# Editing a nanobody against a cucurbit TF-B3 domain-containing protein

The target is a TF-B3 domain-containing protein from Cucurbitaceae, possibly just one domain of it. Its site combines a largely hydrophobic patch of strands with neighbouring loops.

Target sequence: MAVIQNIIGECSPPFVKQLMKTDVTESQGRLALHKEFVTRNLIPMFNRGENLKNGISVTVYDSEGREYDMIFKFWTSKLYVLTKSWNKFYKSNNLTRPGEFISVWMFRHVVNRKLCFAIMRGDAEQR

Starting nanobody: QVQLVESGGGVVQPGRSLRLSCAASGFSLRLYGMGWYRQAPGKQRELVASIFPFLSGTNYADSVKGRFTISRDNSKNTMYLQMNSLKPEDTAVYYCAKSNGGYSRGDFAYWGQGTQVTVSS

In silico complex, binder last:
């Protein structure tokens, strides 16, 4: 309870994304993040040794506080993605339909200093 | 345009309660870290309480823990500060504030005009 609240350091602005079909296609296994969000808001938060070509191991939290190990990387010289456990994440959170919205933040874990994401279903207009 | 409008201040006797409201417009309150600051005469502003947009996160200054509760109603785009067991030391102008991120202590960029709370016999 209080431990989770005490672990959150520097935190990015929110990014609200509408899920594309390819984000919820099991064979793709990744969430695409918009280039402008990553380059303007996320990359400036990186420490030495964190680079998207090699991939960055991250912890992703859902609205229930469940943790998913993922890789944040620049994939195929075109896309910024979260991968590894993304299929498990979207299925566990009932995000299986394209067109639904998610809200995304990235933050620095103050204890273990790992980059983390929080991803929640919906925006202000969700049903 | 970001606007924050505080209300609910007043003059009360010690031991009584007040609830402050912060009506937000120009952004979705549920997406950002929000906080309450206060400034007593001759003192610098201090963080009283903050609320995080995910993981049910809240923080309180030691001087108000157990007496004050921060909350929000996302459907009304409004944040609240419930202030119980008020003391003369709580007398101050109270400001709500919006961060540019999901949560950041001391990284609040937008402020309201304030609402006066006076606790006196």
């Amino acid at each position: 309870m209080a431990v989770i609240q005490n672990i959150i350091g520097e935190c990015s602005p929110p990014f609200v994304k509408q899920l594309m079909k390819t984000d919820v296609t099991e064979s793709q296994g990744r969430l695409a993040l918009h280039k402008e969000f990553v380059t303007r808001n996320l990359i400036p938060m990186f420490n030495r040794g964190e680079n998207l070509k090699n991939g960055i191991s991250v912890t992703v939290y859902d609205s229930e506080g469940r943790e998913y190990d993922m890789i944040f990387k620049f994939w195929t010289s075109k896309l910024y993605v979260l991968t590894k456990s993304w299929n498990k994440f979207y299925k566990s959170n009932n995000l299986t339909r394209p067109g639904e919205f998610i809200s995304v933040w990235m933050f620095r874990h103050v204890v273990n200093r790992k980059l983390c994401f929080a991803i929640m279903r919906g925006d202000a207009e969700q049903r | 345009q970001v606007q924050l409008v505080e209300s609910g201040g007043g003059v009360v006797q010690p031991g009584r309660s007040l609830r402050l409201s912060c009506a937000a417009s120009g952004f979705s309150l549920r997406l950002y870290g929000m906080g309450w600051y206060r400034q007593a005469p001759g003192k610098q502003r201090e963080l009283v309480a903050s609320i995080f947009p995910f993981l049910s996160g809240t923080n309180y200054a030691d001087s108000v823990k157990g007496r004050f509760t921060i909350s929000r109603d996302n459907s009304k785009n409004t944040m609240y500060l419930q202030m119980n067991s008020l003391k003369p030391e709580d007398t101050a102008v109270y400001y709500c504030a919006k961060s540019n991120g999901g949560y950041s202590r001391g990284d609040f960029a937008y402020w309201g005009q304030g609402t006066q709370v006076t606790v006196s016999s």

Every structure and binding outcome here comes from prediction, not measurement. Numbering is sequential along each chain and follows no antibody scheme.

Initially, the binder's CDR2 lays Phe52, Pro53, Phe54 and Leu55 over the patch around target Trp105. In CDR1, Leu31 and Tyr32 meet target Pro14, and Arg30 meets target Asp123. Each candidate is compared with the template, the best design so far.

## Tyrosine in place of Arg30, methionine in place of Phe54

Together, these edits are predicted to destabilize the complex greatly. Tyr30 only grazes target Asp123, while Met54 keeps target Trp105, Ala118 and Met120 but loses Ile8, Cys11 and Phe107. The binder shifts, and this candidate alone cannot separate the two effects.

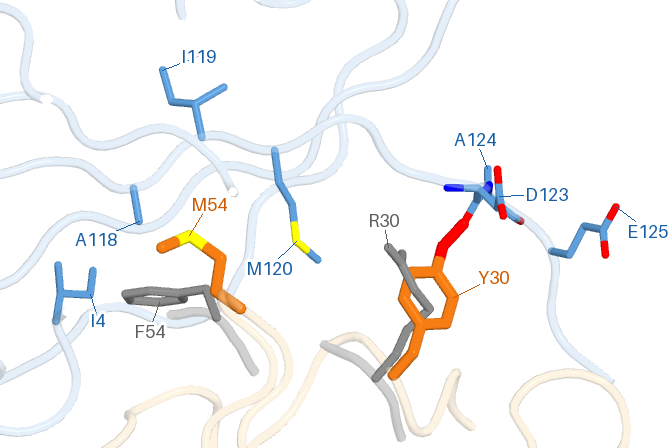
Tyrosine in place of Arg30 and methionine in place of Phe54, with old side chains gray, new ones orange, and target residues including Ala118, Met120 and Asp123 blue. Here and below, any dashes link polar atoms that lie close in one sampled model; some don't hold up in repeat predictions, and the text doesn't count them.

## Tryptophan in place of Tyr32, serine in place of Gly57

The predicted effect is neutral. Trp32 extends from target Pro14 to Pro13, Ser57 in CDR2 brushes target Gln5 and Ile8, and binder Ser104 gains contacts with target Gly9 and Glu10. The added contacts bring no evident benefit.

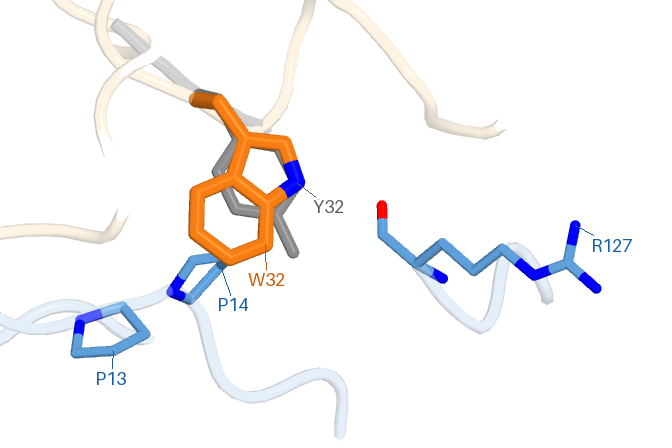
Tryptophan in place of Tyr32, beside target Pro13 and Pro14.

## Threonine in place of Gly57

Predicted binding stays level with threonine here. It rests against target Ile4, where glycine has no lasting contact, suggesting room for a small side chain but little need for one.

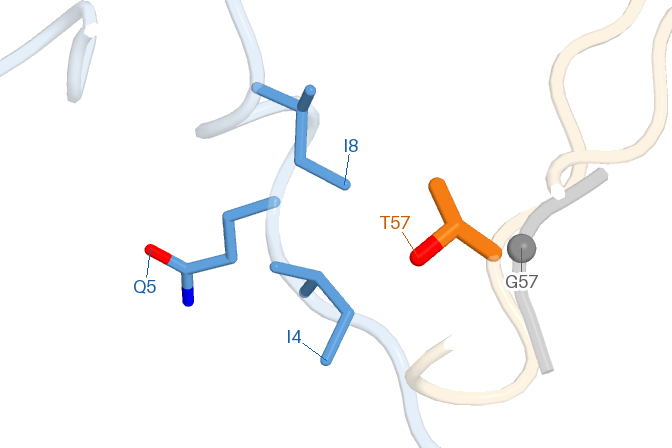
Threonine in place of Gly57, near target Ile4, Gln5 and Ile8.

## Phenylalanine in place of Tyr32

This edit is predicted to leave stability essentially unchanged. Either ring lies against target Pro14, so the tyrosine hydroxyl appears dispensable.

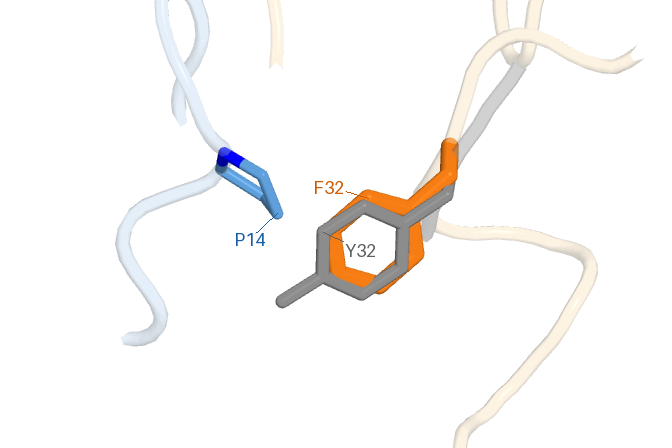
Phenylalanine in place of Tyr32, beside target Pro14.

## Glutamine in place of Arg30, proline in place of Leu55

The pair makes little predicted difference. Gln30 leaves target Asp123 and skims Gln126, while Pro55 trades target Tyr61 for Ile4 and Gln5. The binder repositions, and its Tyr103 and Arg105 reach target Ile8, perhaps offsetting the losses.

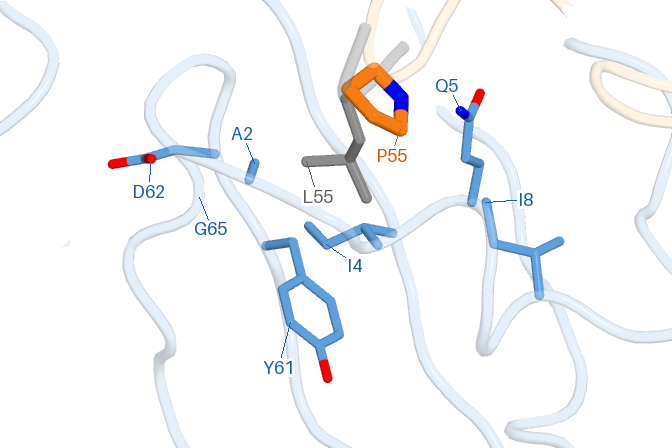
Proline in place of Leu55, with target Ile4, Gln5 and Tyr61.

## Methionine in place of Phe54

On its own, methionine has a neutral predicted effect. Long and nonpolar, it still covers target Ile8, Trp105, Phe107 and Ala118, though not Cys11 or Met120. The first candidate's loss therefore probably involves binder Tyr30, alone or in combination.

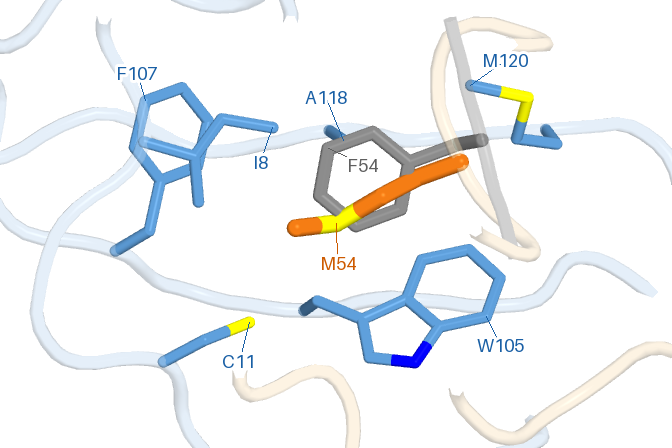
Methionine in place of Phe54, among target Ile8, Trp105, Phe107 and Ala118.

## Serine in place of Phe54

Serine is predicted to diminish binding sharply. The ring's broad packing shrinks to a faint contact with target Met120, the binder moves, and its Phe52 loses target Ile8. A small polar side chain apparently cannot fill this hydrophobic patch.

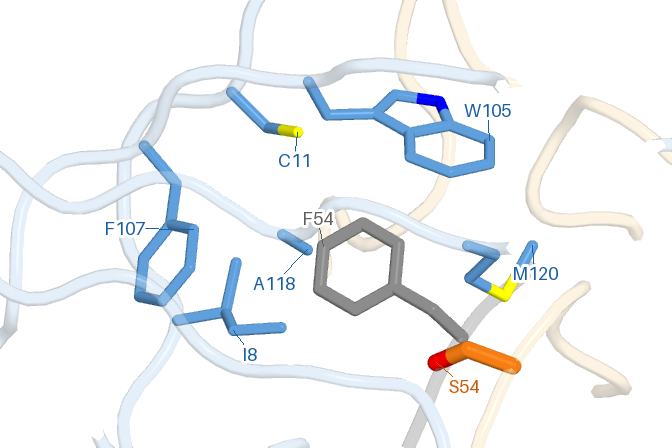
Serine in place of Phe54, with target Trp105, Phe107 and Met120.

## Phenylalanine in place of Arg30

Here the predicted effect is negative. Arginine lies against the target's acidic Asp123, whereas phenylalanine merely brushes Met120 and Gln126. As the tyrosine candidate also suggests, an aromatic ring seems ill suited to this polar edge.

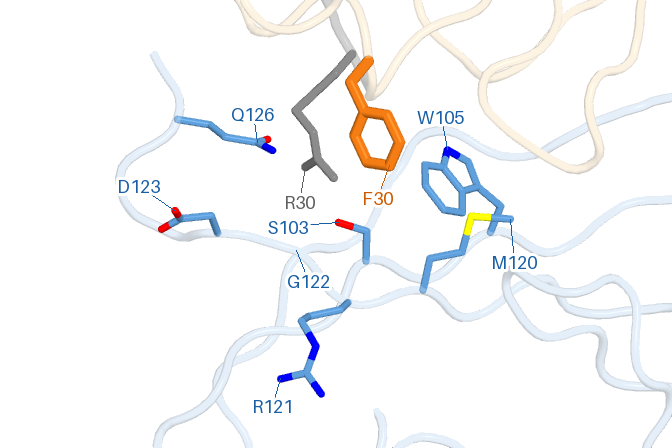
Phenylalanine in place of Arg30, near target Met120, Asp123 and Gln126.

## Lysine in place of Arg30, valine in place of Gly33

These CDR1 edits are predicted to boost binding, and both enter the template. Lys30 retains a positive charge near target Asp123, though with lighter contact, and Val33 just reaches target Cys11, which glycine does not. Such slight contacts explain little, and neither edit can take sole credit.

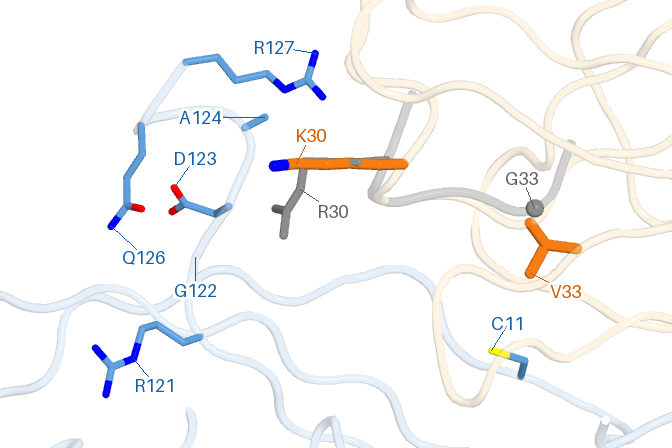
Lysine in place of Arg30 and valine in place of Gly33, with target Asp123 and Cys11.

## Isoleucine in place of Pro53, histidine in place of Gly102

The predicted effect is strongly negative. Ile53 still meets target Trp105, and His102 in CDR3, like glycine, only skims the target loop around Cys11. The binder shifts, however: its Phe54 loses target Cys11 and its Leu55 loses target Phe107. Proline and glycine have unusual backbone preferences, so either replacement may reshape a loop.

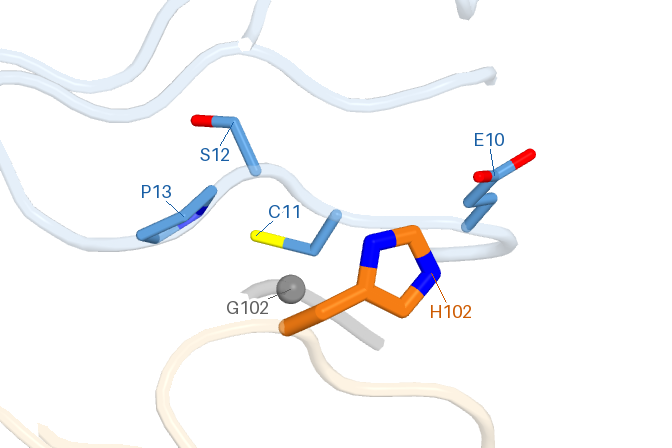
Histidine in place of Gly102, beside target Glu10, Cys11 and Pro13.

## Histidine in place of Leu55, alanine in place of Gly57

This CDR2 pair is predicted to destabilize the complex. Leucine's hydrophobic contacts with target Ile8, Tyr61 and Phe107 give way to histidine's contacts with Ile4, Ser63 and the Asp62 backbone. Ala57 also meets target Ile4. Binder Leu31 meanwhile loses its hold on target Pro14 and Trp105, so the new contacts may come at the expense of more useful ones.

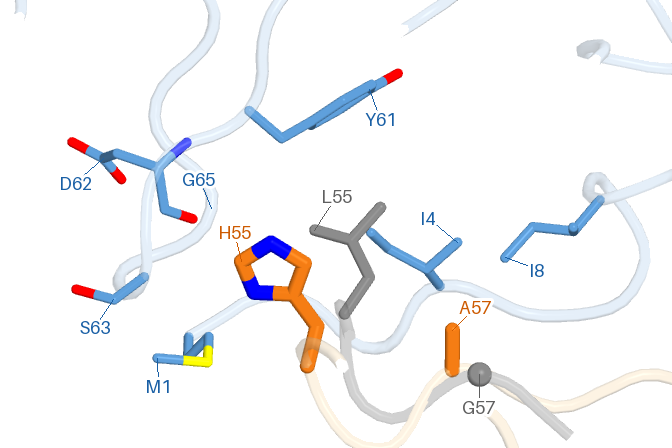
Histidine in place of Leu55 and alanine in place of Gly57, with target Ile4, Tyr61 and Asp62.

## Glycine in place of Ser104

This CDR3 edit is predicted to stabilize the complex and is carried forward. Both residues make only glancing contact with target Glu10, but binder Asn59 gains a hydrogen bond to the backbone of target Ile8. Glycine's flexibility may help the binder settle, an indirect effect at most.

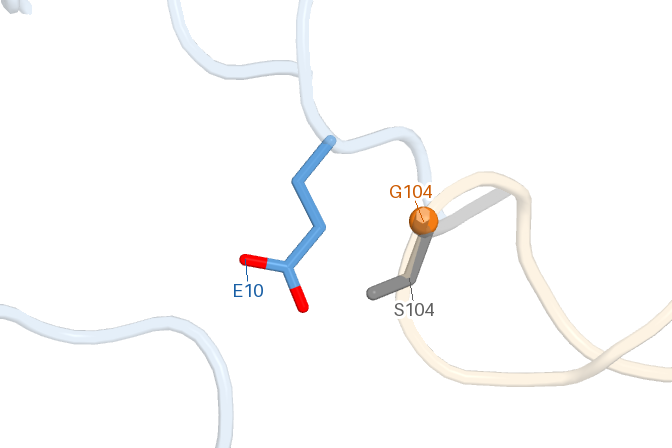
Glycine in place of Ser104, near target Glu10.

## Valine in place of Phe54, isoleucine in place of Gly104

The combination is predicted to diminish binding greatly. Val54 retains target Trp105, Ala118 and Met120 but misses Ile8, Cys11 and Phe107. Although Ile104 now presses on target Gly9 and Glu10, binder Lys30 loses its salt bridge to target Asp123. Valine may be too short for the patch, but neither edit is tested alone.

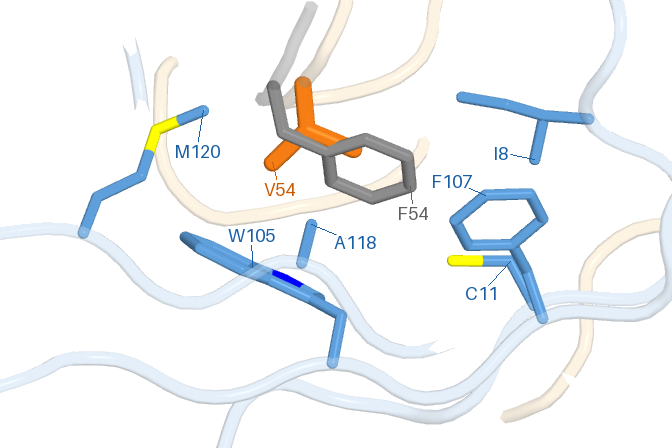
Valine in place of Phe54, with target Ile8, Trp105 and Phe107.

## Phenylalanine in place of Leu29

The predicted effect is positive, and Phe29 joins the template. Neither side chain at this CDR1 position keeps contact with the target, so contacts do not explain the gain. The ring might support the loop from within.

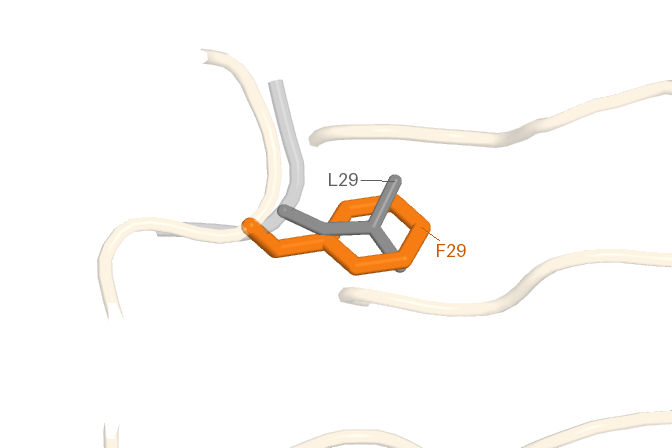
Phenylalanine in place of Leu29, with no target residue close enough to draw.

## Glutamate in place of Leu55

Glutamate is predicted to destabilize the complex severely. Leucine sits against target Ile4 and Tyr61, while glutamate only grazes Met1. Binder Thr58 and Tyr60 also lose contacts with target Ile4 and Gln5. The cost of burying a charge among nonpolar groups is a likely cause.

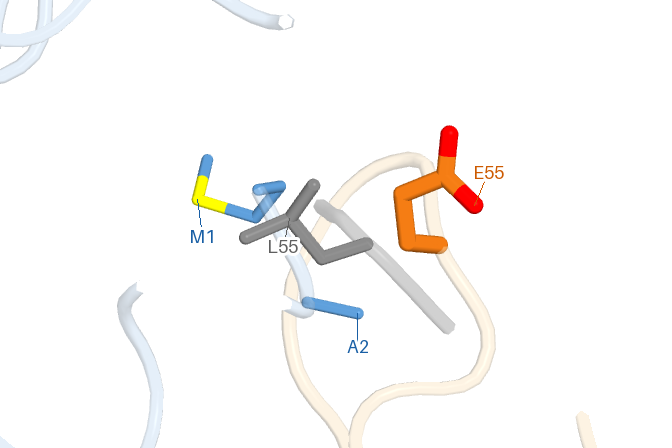
Glutamate in place of Leu55, near target Met1 and Ala2, with the old binder laid onto the new pose.

## Tyrosine in place of Phe108

Predicted binding is about the same, and the template keeps phenylalanine. Neither ring at this CDR3 position steadily engages the target. Binder Arg105 loses a hydrogen bond to the backbone of target Pro44 without evident cost.

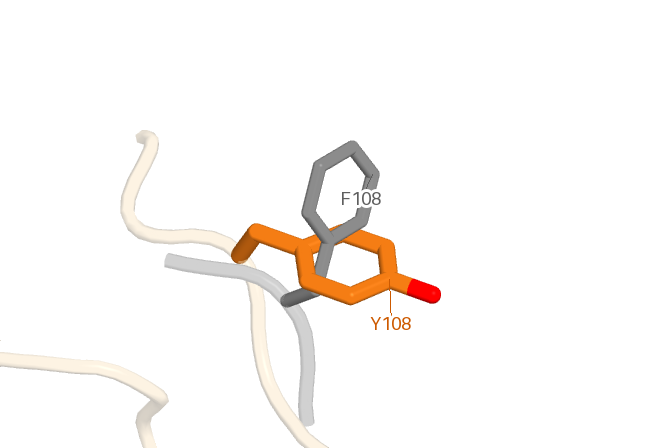
Tyrosine in place of Phe108, with no target residue within drawing range.

## Lysine in place of Gly102, threonine in place of Gly104

These CDR3 edits are predicted to diminish binding. Where Gly102 only skims the surface, lysine meets target Met45 and forms a salt bridge with Glu10. Thr104 stays in light contact with that glutamate. Binder Arg105 loses its own bridge to target Glu10 and its bond to Pro44, so the new charge seems to displace an existing partner.

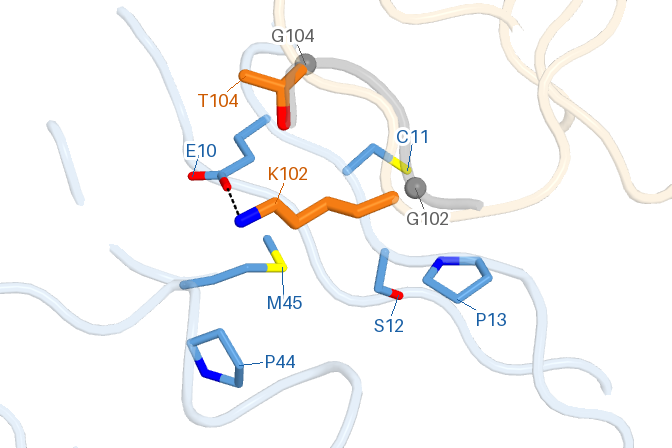
Lysine in place of Gly102 and threonine in place of Gly104, with target Glu10, Pro44 and Met45.

## Glutamate in place of Pro53

This edit has a large negative predicted effect. Proline's contact with target Trp105 disappears, and glutamate finds no steady partner. Binder Phe52 takes up that tryptophan, while binder Phe54 leaves target Ile8, Cys11 and Phe107 for Tyr61 and Asp62. Proline probably helps aim the neighbouring ring, though the added charge may also matter.

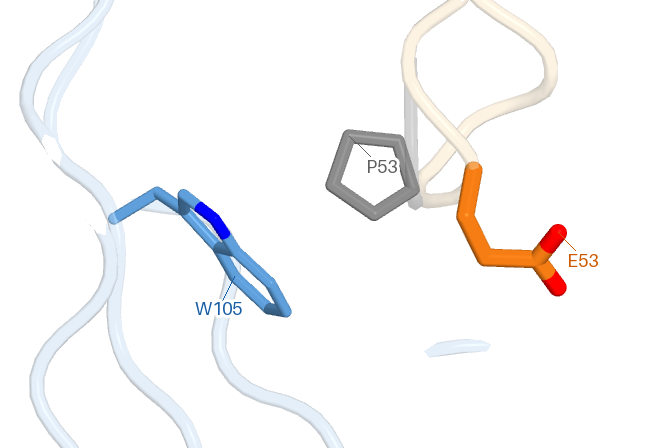
Glutamate in place of Pro53, beside target Trp105.

## The resulting design

The best design carries phenylalanine in place of Leu29, lysine in place of Arg30, valine in place of Gly33 and glycine in place of Ser104. It is predicted to bind far better than the starting nanobody, and its interface is modelled with confidence.

Final sequence: QVQLVESGGGVVQPGRSLRLSCAASGFSFKLYVMGWYRQAPGKQRELVASIFPFLSGTNYADSVKGRFTISRDNSKNTMYLQMNSLKPEDTAVYYCAKSNGGYGRGDFAYWGQGTQVTVSS

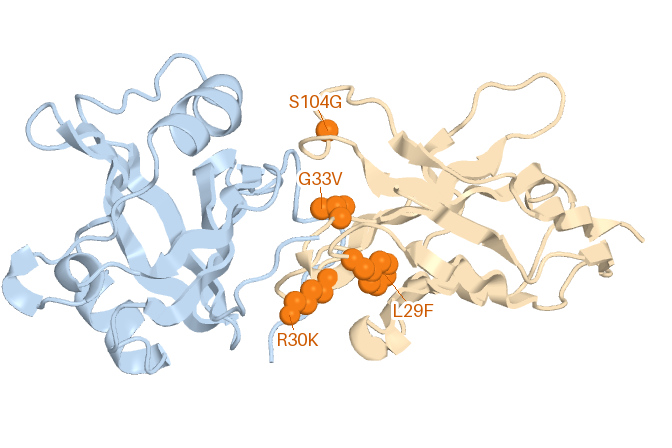
The whole final complex, with the target pale blue, the binder pale orange and side chains that differ from the start as orange spheres.

## What this target wants from a binder

The predictions favor a hydrophobic CDR2. Binder position 54 needs a large nonpolar side chain: phenylalanine spans target Ile8, Cys11, Trp105, Phe107, Ala118 and Met120, and methionine is tolerated. Beside it, binder Pro53 rests on target Trp105, and binder Leu55 on target Ile4 and Tyr61.

Around this core, binder Leu31 and an aromatic residue at 32 cover target Pro14, while binder residues 58 to 60 hydrogen-bond to the backbone of the target's N-terminal loop. Binder Lys30 and Arg105 pair with target Asp123 and Glu10, respectively. The predictions also favor Phe29 and Gly104 in the binder, probably for indirect reasons, and Lys30 together with Val33.

On the binder, they disfavor serine at 54, glutamate at 53 or 55, and aromatic rings at 30. Replacing the glycines at 102 and 104 with larger residues also looks risky, though that evidence comes mostly from paired edits.